Designing an antibody Fv against a phage tail assembly chaperone-like domain

This site asks a binder to handle two kinds of surface at once. On the target, a phage tail assembly chaperone-like domain-containing protein, helices rich in charged and amide side chains lie beside a C-terminal loop, whose hydrophobic side chains need cover and whose backbone needs hydrogen-bond partners wherever water is displaced.

Target sequence: MIIEAILKLNPKAEVSVSGDDINTIVWENGTPPIPKEQILAIIPQVELDIALDNLRAKRNKLLADSDYIVLADSTITPAKKSEWMNYRTALRNLTQGLDTIEKVNNVAYPLKPSK

Starting Fv: VH: DVQLQESGPSLVKPSQTLSLTCSVTGDSITSDFWSWIRKFPGNRLEYMGYVLDDGGAIYNPSLKSRISITRDTSKNQYYLDLNSVTTEDTATYYCANDTGEYWGQGTLVTVSA VL: DIVLTQSPATLSVTPGNSVSLSCRASQSVGNNLHWYQQKSHESPRLLIKYADSLESGIPSRFSGSGSGTDFTLSINSVETEDFGMYFCQQNGGSPTTFGGGTKLEIK

The two are predicted to dock like this:
């Protein structure tokens, strides 16, 4: 979390951190030090951003796993295709309104169509 | 094709842990999400939570730290543990897949001294 | 939590007649609303996904409609096998919730 917070404040920072301990930061290759107070202040937002990125990765895998069903050579009925399109729309909207880690951890996944 | 079967005790004492097993045949538990739902006396349904295809779990916040849903991929089973039960936890417990198409037959668990 | 209110609580109908069952959400769930049937001593059976998508193997006399907060399950020409409980479920908001159910019984 400490490195991720530093890189959010300075994306070009070169640093080493041991065990995610703010007291072990080494600023390398002339990287200007960032005050610990500034690093600690953004950690909650960085934690949320990481949790959302992880959720988006899982959501994107679910979308990719269902891509073939909605493409041109699928033999599914129009009604079944519509059900899959509803599922995929729900997946694309999955992270909407998730502004706390608790909400991300308790996200409601859409109901997957049966094949 | 796909079949789900609940197993476990039918009677649990207050303050103990309720532990149930769902055995899945006809599909791999790593290919789907798998849920626990319970039906209280009076026909009220509650969605308890589910285990994801990667082994993570999502819980109903109303059950907070009392609930754990886990799996054993080598046995093709997933589990419910509900801690510190009270008589209000008396219900029929169902396992189900994430499409909602397949449900176990349900198991009645009574919490009574 | 998103509360799903089903009405009526009990609906008496003569076989051959048609009925409509209501499910109202306390906030919008888009089309993420699903319908289940549960007969005595049986597990729930999925009827409809995404408000209006009929599940495979479900008779065409069942249909669904609605979006947002107001949803309807319709049964055209009720048969004796249709009596039992009907539940709506949403997963448009966290946590997933069920309605209180409508009992469909013979008049």
């Amino acid at each position: 979390m400490i490195i991720e917070a530093i890189l959010k404040l300075n994306p070009k920072a070169e640093v080493s951190v041991s065990g995610d301990d703010i007291n072990t930061i080494v600023w390398e290759n002339g990287t200007p030090p960032i005050p610990k107070e500034q690093i600690l202040a953004i950690i909650p937002q960085v934690e949320l951003d990481i949790a959302l990125d992880n959720l988006r990765a899982k959501r994107n895998k679910l979308l990719a796993d269902s891509d073939y069903i909605v493409l041109a050579d699928s033999t599914i009925t129009p009604a079944k295709k519509s059900e899959w399109m509803n599922y995929r729309t729900a997946l694309r909207n999955l992270t909407q309104g998730l502004d706390t880690i608790e909400k991300v951890n308790n996200v409601a996944y859409p109901l997957k169509p049966s094949k | 094709d796909v079949q789900l079967q609940e197993s476990g005790p039918s009677l649990v004492k207050p303050s103990q842990t309720l532990s149930l097993t769902c055995s899945v045949t006809g599909d791999s538990i790593t290919s789907d999400f798998w849920s626990w739902i319970r039906k209280f006396p009076g026909n009220r349904l509650e969605y308890m939570g589910y285990v994801l295809d990667d082994g993570g779990a999502i819980y109903n916040p109303s059950l907070k730290s009392r609930i754990s849903i886990t799996r054993d991929t080598s046995k093709n089973q997933y589990y419910l543990d509900l801690n510190s039960v009270t008589t209000e936890d008396t219900a029929t417990y169902y396992c189900a897949n994430d499409t909602g198409e397949y449900w176990g037959q349900g198991t009645l668990v009574t919490v009574s001294a | 939590d998103i509360v799903l209110t089903q009405s009526p609580a009990t609906l008496s109908v003569t076989p051959g007649n048609s009925v409509s069952l209501s499910c109202r959400a306390s906030q919008s769930v888009g089309n993420n609303l699903h319908w289940y049937q549960q007969k005595s001593h049986e597990s729930p059976r999925l009827l409809i996904k995404y408000a209006d998508s009929l599940e495979s193997g479900i008779p065409s006399r069942f249909s669904g409609s609605g979006s947002g907060t107001d949803f309807t399950l319709s049964i055209n020409s009720v048969e004796t096998e249709d009596f039992g409980m009907y539940f709506c479920q949403q997963n448009g908001g966290s946590p997933t919730t069920f309605g209180g159910g409508t009992k469909l019984e013979i008049k």

Structures and outcomes alike are computed by a model, not measured. Antibody residues carry H: or L: for the heavy or light chain and are numbered sequentially along each; residues without a prefix are the target's.

At the start, H:Phe33, H:Tyr50 and H:Leu52 gather around Tyr109, while L:His34, L:Lys49 and L:Tyr50 cover Leu111. H:Asp53 and H:Asp54 form salt bridges with Lys58. Each trial modifies the parent, meaning the best design so far, and is compared with it.

1. Changing H:leucine 52 to phenylalanine is predicted to be severely damaging. The leucine, in CDR-H2, rests against Tyr109, whereas the variant cannot be placed on the target with confidence. Both side chains are hydrophobic, so the likely difficulty is shape: a larger, rigid ring may not fit where the branched leucine does.

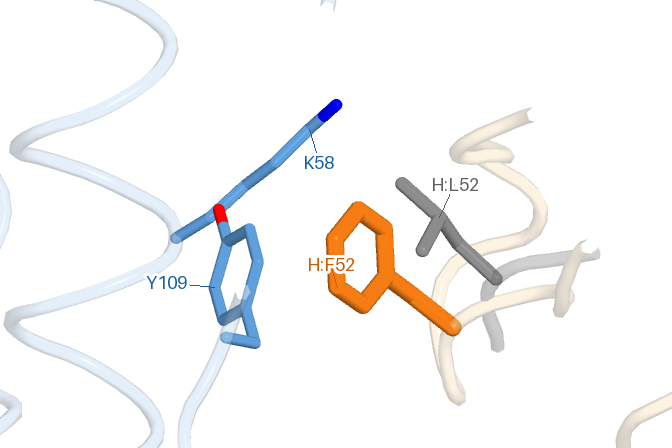
H:leucine 52 to phenylalanine, with the old side chain in gray, the new one in orange, and target residues Lys58 and Tyr109 in blue. In every panel, a dashed line is a polar contact in that particular model; the discussion ignores those that don't recur across predictions.

2. Together, H:threonine 99 to glutamate and L:glycine 93 to isoleucine are computed to be highly unfavorable. In the parent, the CDR-H3 threonine lies against Lys112 and Ser114, and the CDR-L3 glycine grazes Ala108. No reliable complex emerges for the variant. A glutamate near a lysine looks attractive, but both substitutions add bulk, and either could be responsible.

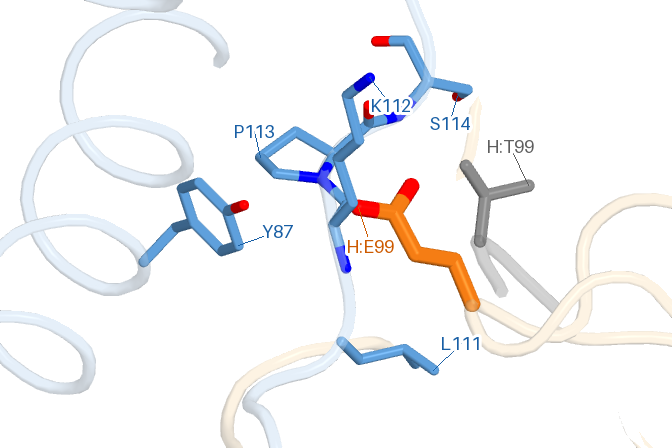
H:threonine 99 to glutamate, overlaid on the parent's pose, with Tyr87, Leu111, Lys112, Pro113 and Ser114.

3. The combination of H:threonine 99 to serine and H:glutamate 101 to aspartate is predicted to stabilize the complex. Each shortens a CDR-H3 side chain by one carbon. H:Ser99 stays against Lys112 but gives up Ser114, while H:Asp101 packs against Ser114 and hydrogen-bonds to it, where the glutamate hardly made contact. That bond may explain the gain, although neither substitution is tested alone. Both are carried forward.

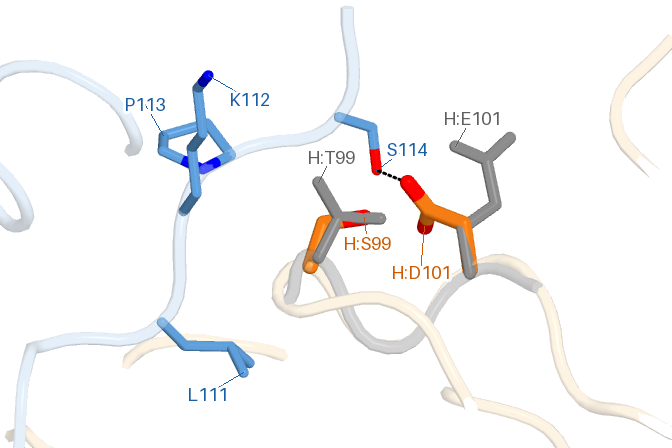
H:threonine 99 to serine and H:glutamate 101 to aspartate, beside the target stretch from Leu111 to Ser114.

4. With H:phenylalanine 33 to tryptophan, the design is inferior by the score. The CDR-H1 phenylalanine contacts Tyr109, and the tryptophan keeps that contact while also reaching Leu62. The contacts therefore do not explain the loss, but they show that touching more of the target need not help. The phenylalanine stays.

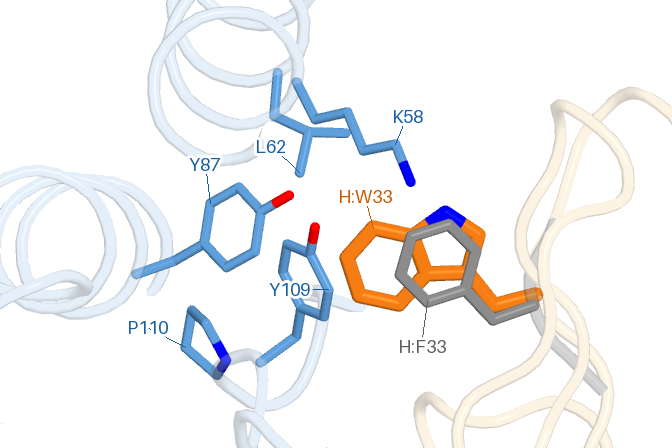
H:phenylalanine 33 to tryptophan, among Lys58, Leu62, Tyr87, Tyr109 and Pro110.

5. The substitution H:tyrosine 59 to arginine is predicted to be tolerated, with no real change. Old and new side chains alike only brush Asn106. This CDR-H2 position seems peripheral enough that exchanging an aromatic ring for a positive charge matters little, and the parent is retained.

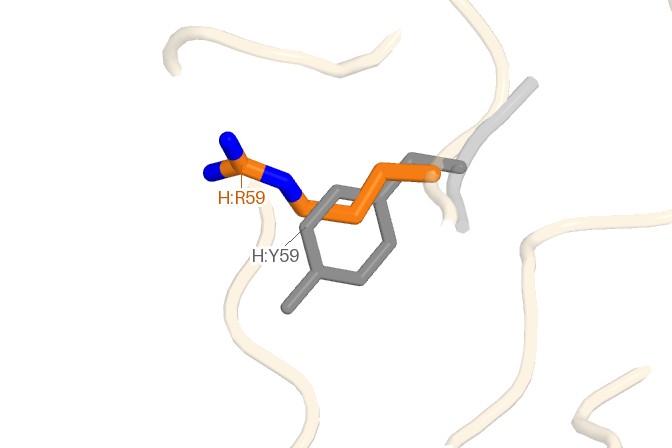
H:tyrosine 59 to arginine, with no target residue near enough to be drawn.

6. Taking L:glycine 93 to tryptophan is predicted to destabilize the complex greatly. The glycine makes only glancing contact with Ala108, yet the variant has no dependable pose. CDR-L3 may lack room here, or may need a backbone conformation that glycine adopts most easily. Either would also fit the isoleucine result in trial 2, without clearing the glutamate that accompanied it.

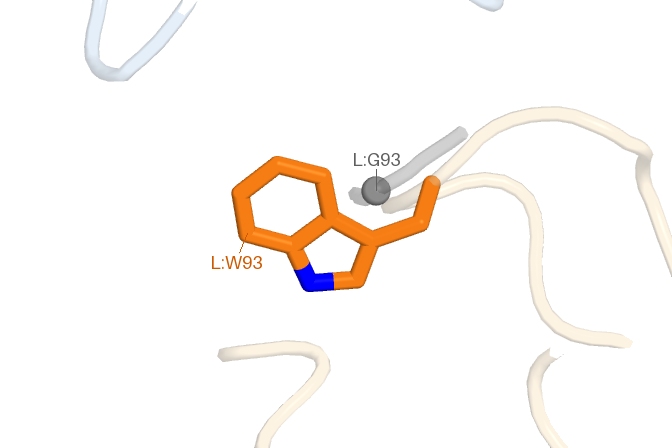
L:glycine 93 to tryptophan, with no target residue within drawing range.

7. Pairing H:aspartate 53 to glutamate with L:histidine 34 to tyrosine is computed to be very unfavorable. The parent uses H:Asp53 for a salt bridge to Lys58 and L:His34, in CDR-L1, to pack against Leu111. The variant's placement is uncertain. The substitutions preserve charge and aromaticity respectively, so added size is a plausible problem, but it cannot be assigned to one position.

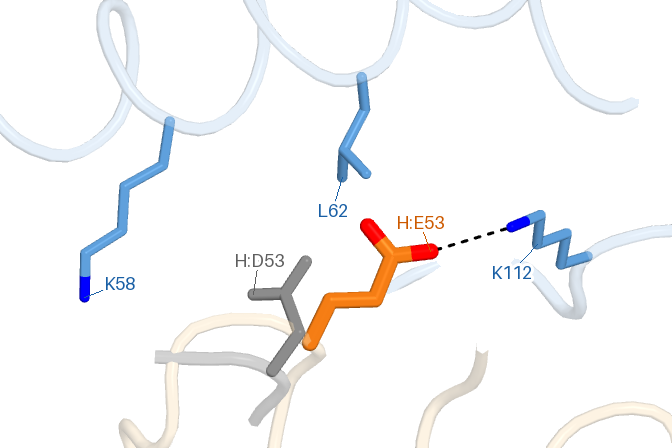
H:aspartate 53 to glutamate, shown with Lys58, Leu62 and Lys112.

8. The variant carrying H:aspartate 54 to tyrosine is far inferior by the score. This CDR-H2 aspartate, salt-bridged to Lys58 in the starting model, only skims it in the current parent. The tyrosine variant yields no trustworthy structure to inspect. Charges attract beyond direct contact, so losing the acid could be costly, as could accommodating the ring.

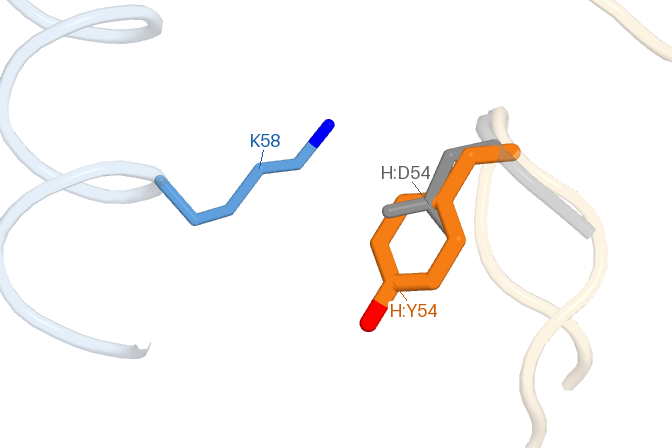
H:aspartate 54 to tyrosine, next to Lys58.

9. Introducing L:tyrosine 50 to histidine along with L:serine 94 to lysine is predicted to be highly damaging. The CDR-L2 tyrosine lies across Glu83, Asn86 and Tyr87 and hydrogen-bonds to the Leu111 backbone. The CDR-L3 serine bonds to the Asn106 backbone and touches Val107. The model cannot settle the variant on the target. A shorter ring might fail to span helix and loop, and a long cation is a poor mimic of a small hydroxyl, but the effects are not separated.

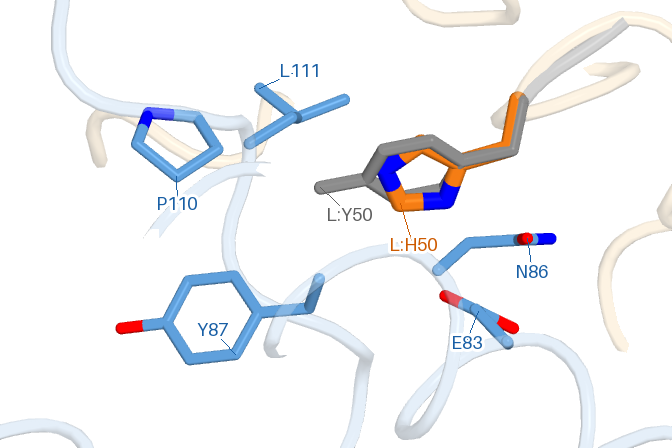
L:tyrosine 50 to histidine, overlaid on the parent's pose, with Glu83, Asn86, Tyr87, Pro110 and Leu111.

10. Jointly, H:isoleucine 58 to tyrosine and H:aspartate 98 to proline are predicted to destabilize the complex severely. The CDR-H2 isoleucine sits against Asn106 and Tyr109, while the CDR-H3 aspartate lightly touches Pro110, Leu111 and Lys112. No credible pose remains. Tyrosine could crowd its neighbors, and proline, which restricts the backbone and lacks an amide hydrogen, could reshape the loop.

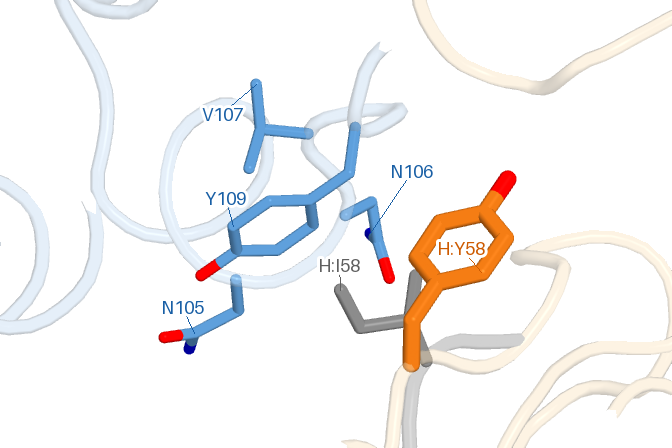
H:isoleucine 58 to tyrosine, with Asn105, Asn106, Val107 and Tyr109.

11. Converting H:leucine 52 to lysine is computed to be strongly unfavorable. The leucine's packing against Tyr109 gives way to an uncertain pose. Lysine would bring a positive charge into a hydrophobic contact close to Lys58. Since phenylalanine also fares badly, the position appears to select for both nonpolar character and leucine's shape.

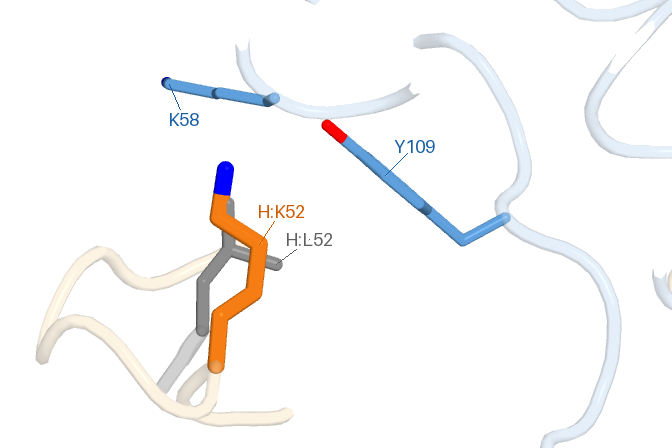
H:leucine 52 to lysine, alongside Lys58 and Tyr109.

12. Changing H:tyrosine 102 to glycine is computed to be essentially neutral. The tyrosine, at the end of CDR-H3, just reaches Lys115. Glycine makes no consistent target contact, and elsewhere a backbone hydrogen bond appears between H:Ser31 and Lys112. Either the ring contributes little or the new bond offsets its loss. The substitution is not kept.

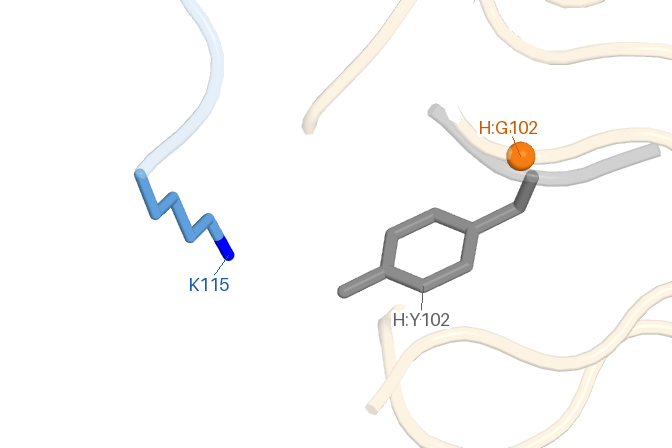
H:tyrosine 102 to glycine, shown with Lys115.

13. The substitution H:aspartate 54 to threonine is predicted to be very damaging. Again the parent's contact with Lys58 is marginal, and again the variant cannot be positioned reliably. Threonine is small, so bulk alone is unlikely to explain both this result and the tyrosine one. Their common feature is loss of the negative charge near Lys58.

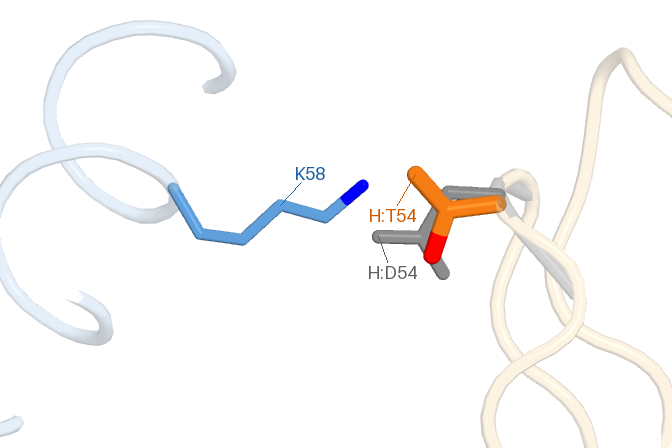
H:aspartate 54 to threonine, overlaid on the parent's pose, with Lys58.

14. Lengthening H:aspartate 98 to glutamate is predicted to be tolerated, leaving the design about level with the parent. The glutamate adds Tyr109 to the aspartate's faint contacts with Pro110, Leu111 and Lys112, but engages none of them firmly. Extra reach alone seems to offer little, and the parent is unchanged.

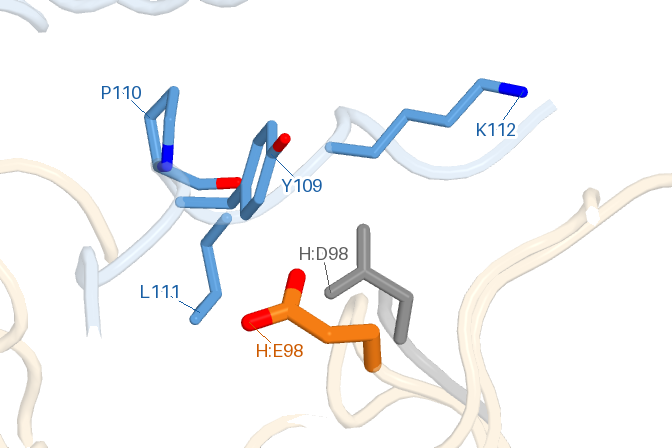
H:aspartate 98 to glutamate, beside Tyr109, Pro110, Leu111 and Lys112.

15. Changing L:asparagine 31 to valine is predicted to be advantageous. This CDR-L1 position trades a hydrogen bond to Asn86 for packing against the same residue. Elsewhere, L:Asn91 gains contact with Leu111, while H:Asp101 loses its packing against Ser114 and L:Lys49 its salt bridge to Glu83. A hydrogen bond that competes with water is often worth little, so nonpolar contact may be the better bargain here. The variant becomes the parent.

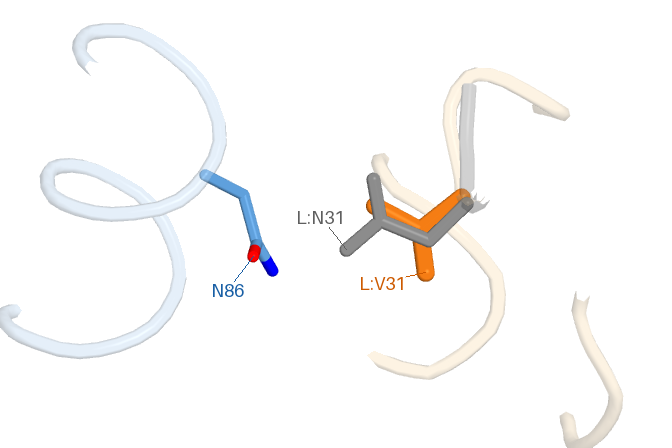
L:asparagine 31 to valine, next to Asn86.

16. With H:aspartate 98 to glutamine, the design is superior by the score. Where the aspartate only grazes Leu111 in this parent, glutamine hydrogen-bonds to the Tyr109 backbone. In addition, H:Ile58 meets Val107, H:Ser99 meets Leu111, and framework H:Lys64 forms a salt bridge with Glu102. Glutamate has similar reach but brings no gain in trial 14, albeit on an earlier parent, which suggests that the neutral amide, able to donate a hydrogen bond, is what matters. The glutamine is kept.

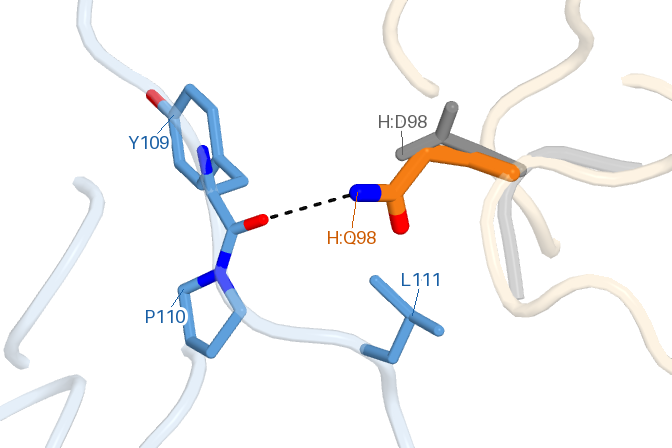
H:aspartate 98 to glutamine, with Tyr109, Pro110 and Leu111.

The best design overall combines H:Gln98, H:Ser99, H:Asp101 and L:Val31. It is far superior to the start by the score, and its predicted interface is moderately confident.

Final Fv: VH: DVQLQESGPSLVKPSQTLSLTCSVTGDSITSDFWSWIRKFPGNRLEYMGYVLDDGGAIYNPSLKSRISITRDTSKNQYYLDLNSVTTEDTATYYCANQSGDYWGQGTLVTVSA VL: DIVLTQSPATLSVTPGNSVSLSCRASQSVGVNLHWYQQKSHESPRLLIKYADSLESGIPSRFSGSGSGTDFTLSINSVETEDFGMYFCQQNGGSPTTFGGGTKLEIK

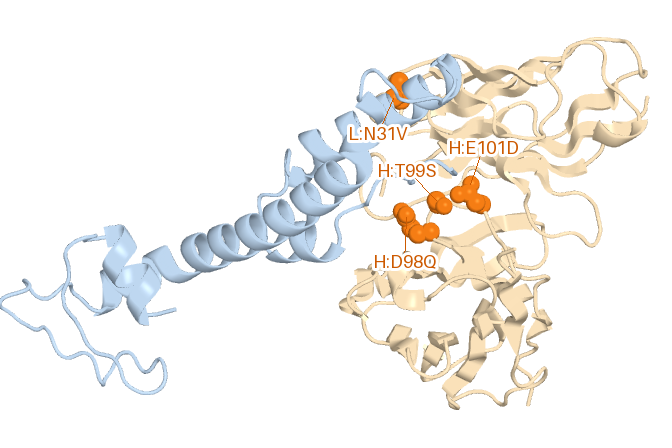
The whole final complex, with the target in pale blue, the binder in pale orange, and side chains that differ from the start as orange spheres.

The predictions favor a binder that covers the hydrophobic side chains of the target's C-terminal loop and hydrogen-bonds to its backbone. Tyr109 takes aromatic rings at H:33 and H:50 and branched aliphatic residues at H:52 and H:58. Leu111 lies against L:His34, L:Lys49 and L:Tyr50, whose ring also reaches the neighboring helix. The backbone bonds come from polar groups on H:Tyr50, H:Gln98, L:Lys49, L:Tyr50, L:Asn91 and L:Ser94.

Around that core, the favored design offers complementary charges: aspartates at H:53 and H:54 for Lys58, and lysines at L:49 and H:64 for Glu83 and Glu102. The predictions also prefer a small hydrophobe at L:31, a neutral amide at H:98, and the shorter serine and aspartate as a pair at H:99 and H:101. The peripheral H:59 and H:102 appear permissive.

The predictions argue against a larger ring at H:33, a ring or a positive charge at H:52, loss of the acid at H:54, and bulk in place of L:Gly93. Throughout, modest adjustments of length and polarity are modelled to serve this site better than large side chains added in search of more contact.